Antibody recognition of a Nocardia phosphopantetheine-binding protein

A lone arginine supplies the only positive charge at a site on the target, a phosphopantetheine-binding protein from an unclassified Nocardia. It stands on a largely hydrophobic helix, next to a stretch of mixed acidic and nonpolar residues. The binder is an antibody Fv. All structures and binding effects described here are computed, and none is measured.

Target sequence: MTATTTKVASYITSSFARDLVGTELPGDADLHAMGIVNSLGLVRLVSWVGQEFDIPVAELDFTPDQFHTVDRIVEFIRIHTDRRP

Starting Fv: VH: DVQLQESGPSLVKPSQTLSLTCSVTGDSILSSMWSWIRKFPGNRLEYMGYVFLKSFKEYNPSLKSRISITRDTSKNQYYLDLNSVTTEDTATYYCANDFTGYWGQGTLVTVSA VL: DIVLTQSPATLSVTPGNSVSLSCRASQSVGDDLHWYQQKSHESPRLLIKAASTRHSGIPSRFSGSGSGTDFTLSINSVETEDFGMYFCQQLFTAPATFGGGTKLEIK

Binder residues are labelled heavy or light and numbered sequentially along each chain, not by an antibody scheme. At the start, heavy Tyr50, Phe52 and Phe99 and light Ala94 together cover the target helix at Leu40, Val43, Val46 and Ser47. Heavy Leu53, Ser55 and Phe56 meet the stretch from target Val57 to Pro64, and light Asp32 forms a salt bridge with target Arg44.

Mutant 1. Light L91W, in CDR-L3, is predicted to impair binding severely. The leucine only grazes target Leu40, and with tryptophan the model finds no reliable binding arrangement. The indole may be too bulky for the space available.

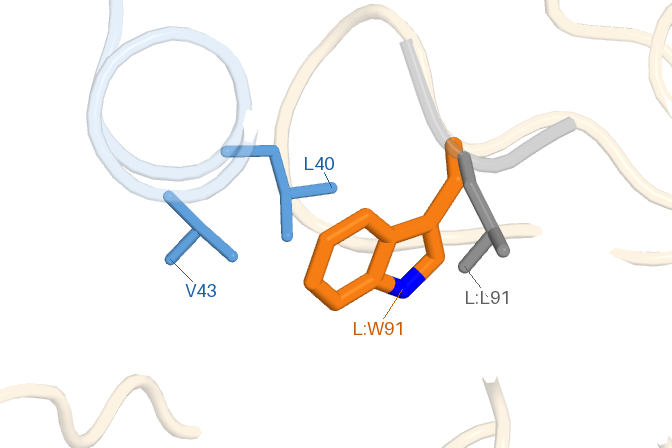
Light L91W is laid onto the parent pose near target Leu40 and Val43, with the old side chain gray, the new one orange and target residues blue. Throughout, dashed lines are the polar contacts of just the one model drawn; the description keeps to bonds found in a majority of the models.

Mutant 2. With heavy M33V in CDR-H1 and heavy L53M and K54M in CDR-H2, the Fv is much less likely to bind, by the model. In the parent sequence, heavy Leu53 rests against target Val57 and Ala58, while the other two residues make only glancing contacts. The mutant cannot be placed with confidence, and no single substitution can be blamed.

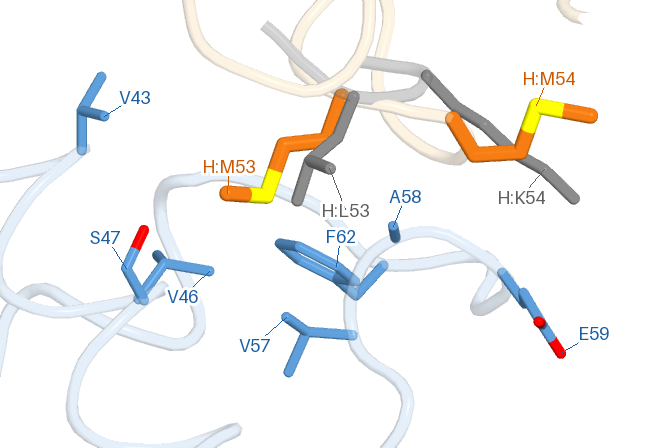
Heavy L53M and K54M are shown with target residues including Val57, Ala58 and Glu59.

Mutant 3. Heavy F52M and K54R, together with light L91D, are expected to reduce affinity sharply. The set removes an aromatic ring from target Val43 and Val46, alters a basic side chain near target Glu59 and puts a carboxylate near target Leu40. No dependable complex emerges, so lost packing and a poorly solvated charge are only possible causes.

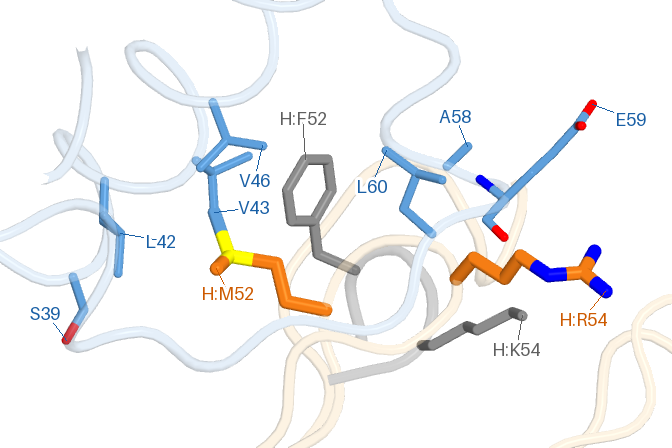
Heavy K54R and F52M appear with target residues including Val43, Val46, Ala58 and Glu59.

Mutant 4. The combination of heavy Y50W, L53V and F56I is expected to hurt binding. Heavy residue 50 trades target Leu40 for Ser39, and heavy residue 53 trades target Val57 for Phe62, while heavy Ile56 stays against target Phe62 and Pro64. The Fv shifts, gaining contacts with target Asn38 but losing the salt bridge to Arg44 and the contact of heavy Phe99 with target Ser47. The gains apparently fail to offset the losses.

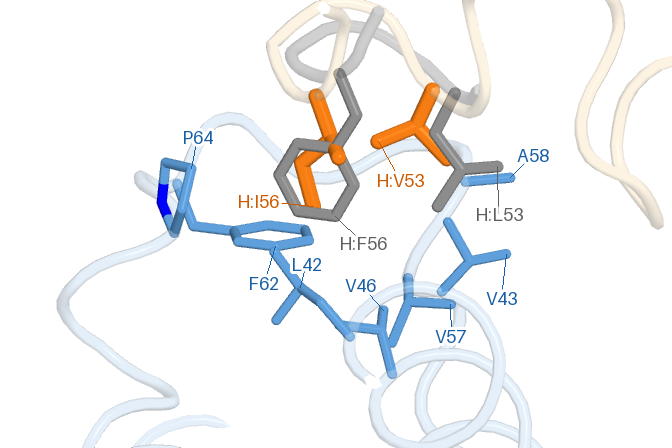
Heavy F56I and L53V are drawn with target residues including Val57, Ala58, Phe62 and Pro64.

Mutant 5. Heavy K54R alone is predicted to improve binding. Lysine merely brushes target Ala58, Glu59 and Leu60, whereas arginine hydrogen-bonds to the Ala58 backbone, probably helped by its longer reach and multiple donors. This suggests that the trouble in mutant 3 involves the other substitutions. This mutant becomes the parent sequence.

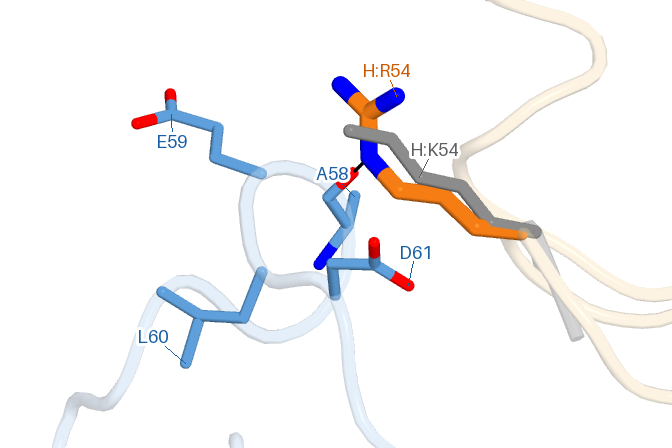
Heavy K54R is shown beside target Ala58, Glu59, Leu60 and Asp61.

Mutant 6. The light F92I mutant, altered in CDR-L3, is expected to be a much weaker binder. Isoleucine keeps the hydrogen bond from its backbone to target Asn38 and adds packing against target Phe16 and Arg44. These contacts do not explain the result.

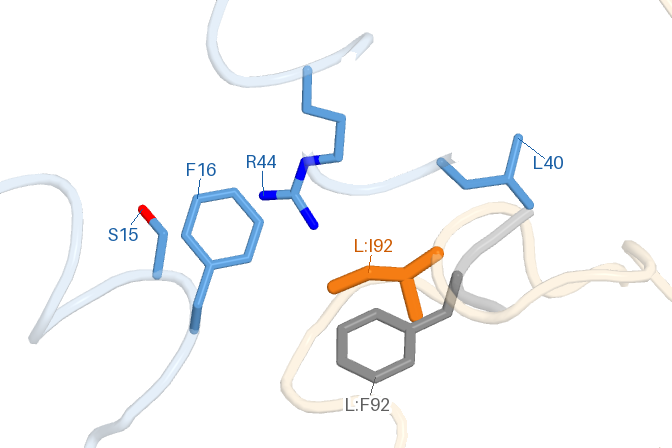
Light F92I appears with target Ser15, Phe16, Leu40 and Arg44.

Mutant 7. Heavy Y50S with light D31I and F92P is predicted to impair binding greatly, and yields no trustworthy pose. Serine cannot cover target Leu40 and Val43 as tyrosine does, and proline may distort the backbone that bonds to target Asn38. Light Asp31, in CDR-L1, has no consistent target contact to lose. The separate effects remain unknown.

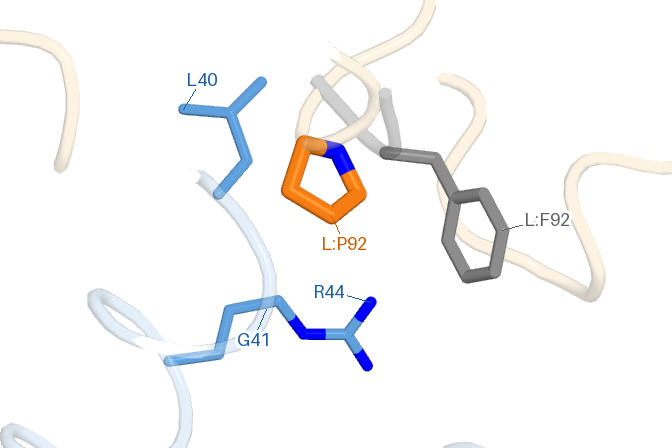
Light F92P is superimposed on the parent pose near target Leu40, Gly41 and Arg44.

Mutant 8. Heavy Y50R, L53I and R54N make the Fv less likely to bind, by the model. The pose moves, bringing heavy Ile53 onto target Val43 and Val46, and heavy Asn54 bonds to the backbone of target Leu60 and Phe62. However, heavy Ser55 loses its own bond to Phe62, and heavy Arg50 finds no lasting partner. A charged group is probably a poor replacement for the ring over target Leu40 and Val43, though that change is not isolated.

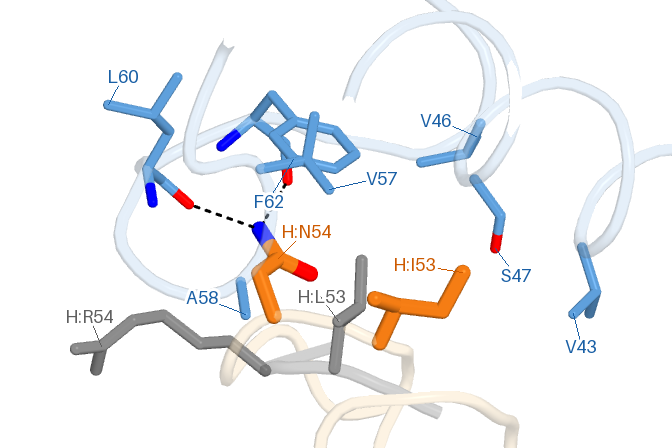
Heavy R54N and L53I are drawn with target residues including Val43, Val46, Leu60 and Phe62.

Mutant 9. Heavy F52Y is expected to enhance affinity. The ring still lies against target Val43 and Val46, and the residue now hydrogen-bonds to the backbone of target Val43 and Ser47. The hydroxyl thus seems to add polar contacts at no cost in packing. Nearby, heavy Arg54 moves its bond from the backbone of target Ala58 to that of Leu60 and reaches Asp61. The substitution joins the parent sequence.

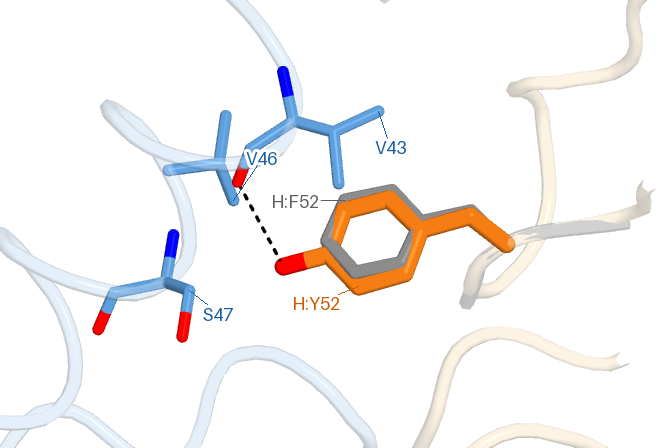
Heavy F52Y is shown with target Val43, Val46 and Ser47.

Mutant 10. Together, heavy L53G, F56L and F99W are expected to help binding. Glycine gives up packing against target Val57, Ala58 and Phe62. Leucine keeps target Val46 and Phe62 and exchanges Pro64 for Val43, while tryptophan, in CDR-H3, keeps target Val43 and Ser47. Heavy Met33 settles onto target Leu40 and Val43, and heavy Leu30 onto target Glu59, although heavy Tyr52 and Arg54 lose some contacts. A closer fit around the helix may explain the gain, which belongs to the set as a whole. All three substitutions are carried forward.

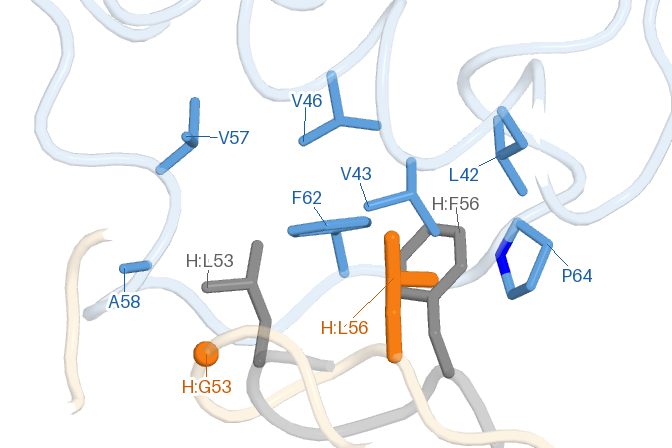
Heavy F56L and L53G appear with target residues including Val43, Val46, Ala58 and Phe62.

Mutant 11. Heavy Y50R, Y52R and S55D are expected to reduce affinity drastically, and the model settles on no clear arrangement. Positive charges replace two rings that cover target Leu40, Val43 and Ser47. An acid replaces the serine bonded to the backbone of target Leu60 and Phe62. Burying these charges is probably costly, and target Asp61 may repel the new aspartate.

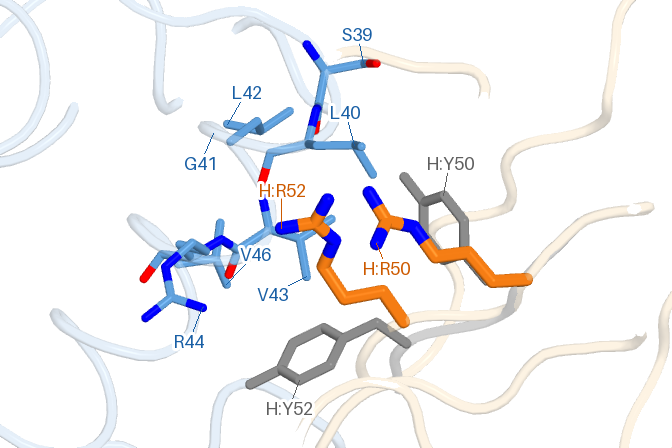
Heavy Y52R and Y50R are laid onto the parent pose beside target residues including Leu40, Val43 and Arg44.

Mutant 12. With heavy Y52L, the Fv is far less likely to bind, by the model. Tyrosine lies against target Val43 and Ser47, whereas the leucine mutant has no convincing pose. Since phenylalanine also supports a modelled complex in earlier designs, this position seems to need an aromatic ring rather than hydrophobicity alone.

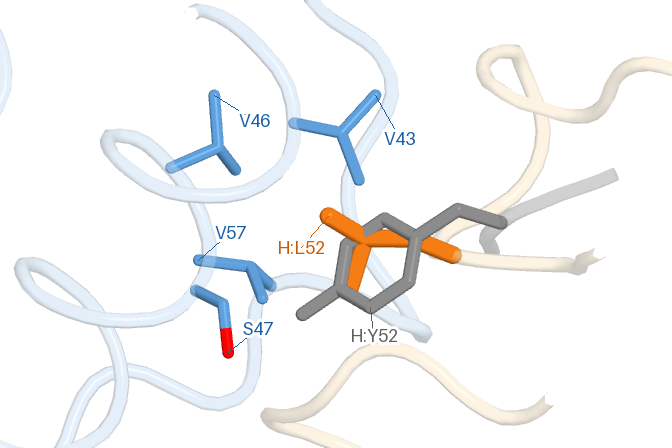
Heavy Y52L is drawn with target Val43, Val46, Ser47 and Val57.

Mutant 13. Combining heavy Y50W, Y52H and R54S is predicted to impair binding severely. Both tyrosines on the target helix change, and the Fv loses an arginine that by now bonds to the backbone of target Glu59 and forms a salt bridge with Asp61. Serine is probably too short to do the same, but no reliable structure shows which loss matters most.

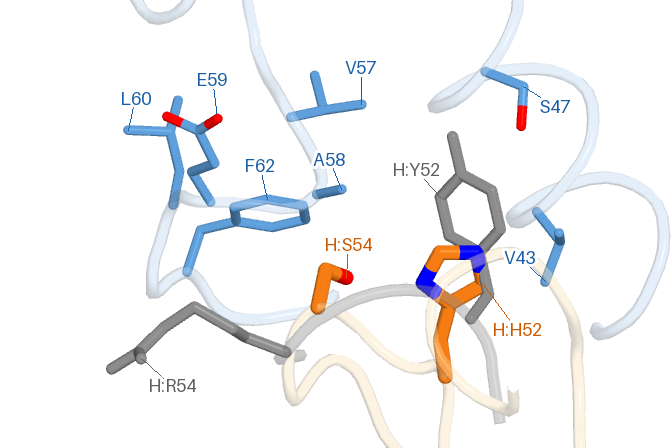
Heavy R54S and Y52H are shown with target residues including Val43, Ser47, Glu59 and Leu60.

Mutant 14. Heavy L30Y, in CDR-H1, is expected to hurt binding greatly. Tyrosine keeps the leucine's contact with target Glu59 and adds Ala58. Elsewhere, heavy Met33 leaves target Leu40, heavy Arg54 leaves target Leu60, and heavy Glu58 loses its hydrogen bond to target Ser39. Extra bulk at the rim may unseat the rest of the interface.

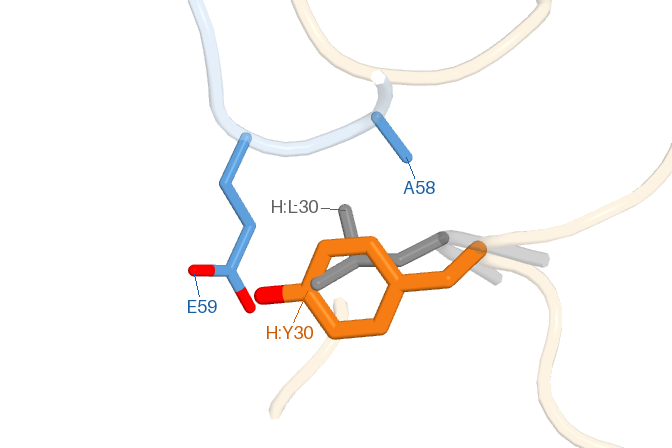
Heavy L30Y appears beside target Ala58 and Glu59.

Mutant 15. The heavy E58Q mutant, altered in CDR-H2, is expected to be a far weaker binder. Glutamine preserves the hydrogen bond to target Ser39, but heavy Leu30 parts from target Glu59 and light Ala94 from target Leu40. A carboxylate may be the better acceptor for the serine, although the contacts hardly account for so large an effect.

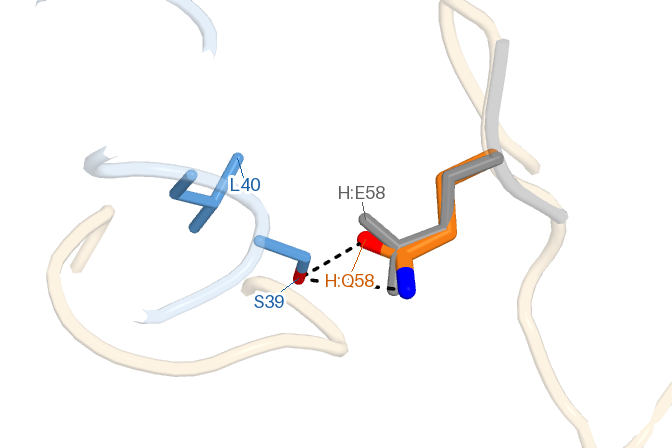
Heavy E58Q is shown with target Ser39 and Leu40.

The best design overall is mutant 10, which carries heavy F52Y, L53G, K54R, F56L and F99W with an unchanged light chain. Its interface is modelled with confidence, and it is expected to be a much stronger binder than the starting Fv.

Final Fv: VH: DVQLQESGPSLVKPSQTLSLTCSVTGDSILSSMWSWIRKFPGNRLEYMGYVYGRSLKEYNPSLKSRISITRDTSKNQYYLDLNSVTTEDTATYYCANDWTGYWGQGTLVTVSA VL: DIVLTQSPATLSVTPGNSVSLSCRASQSVGDDLHWYQQKSHESPRLLIKAASTRHSGIPSRFSGSGSGTDFTLSINSVETEDFGMYFCQQLFTAPATFGGGTKLEIK

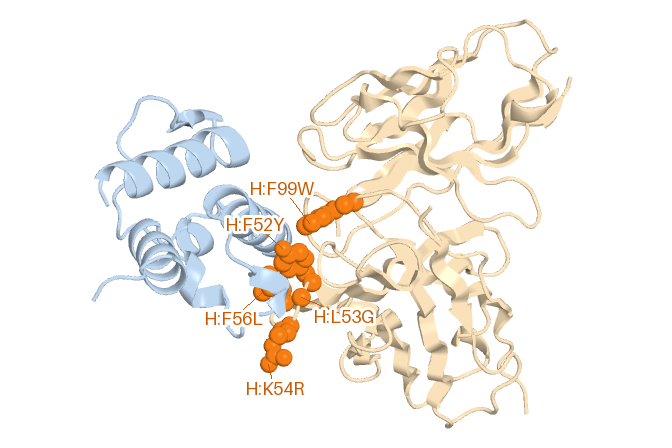
The whole final complex shows the target in pale blue and the binder in pale orange, with side chains that differ from the start as orange spheres.

For this target, the predictions favor a largely nonpolar cover over Leu40, Val43, Val46 and Ser47. It comes from tyrosines at heavy 50 and 52, heavy Met33 and light Ala94, along with heavy Leu56 and Trp99, which are favored as a set with Gly53. Polar contacts flank this core. Heavy Arg54 and Ser55 bond to the target backbone between Ala58 and Phe62, and the arginine also pairs with target Asp61. A glutamate at heavy 58 meets target Ser39, and the backbone of light Phe92 meets target Asn38. The predictions argue against losing the ring at heavy 52 or light 92, adding bulk at heavy 30 or light 91, and neutralizing heavy Glu58. On the evidence of combined substitutions only, they also disfavor charged side chains over the hydrophobic face of the helix.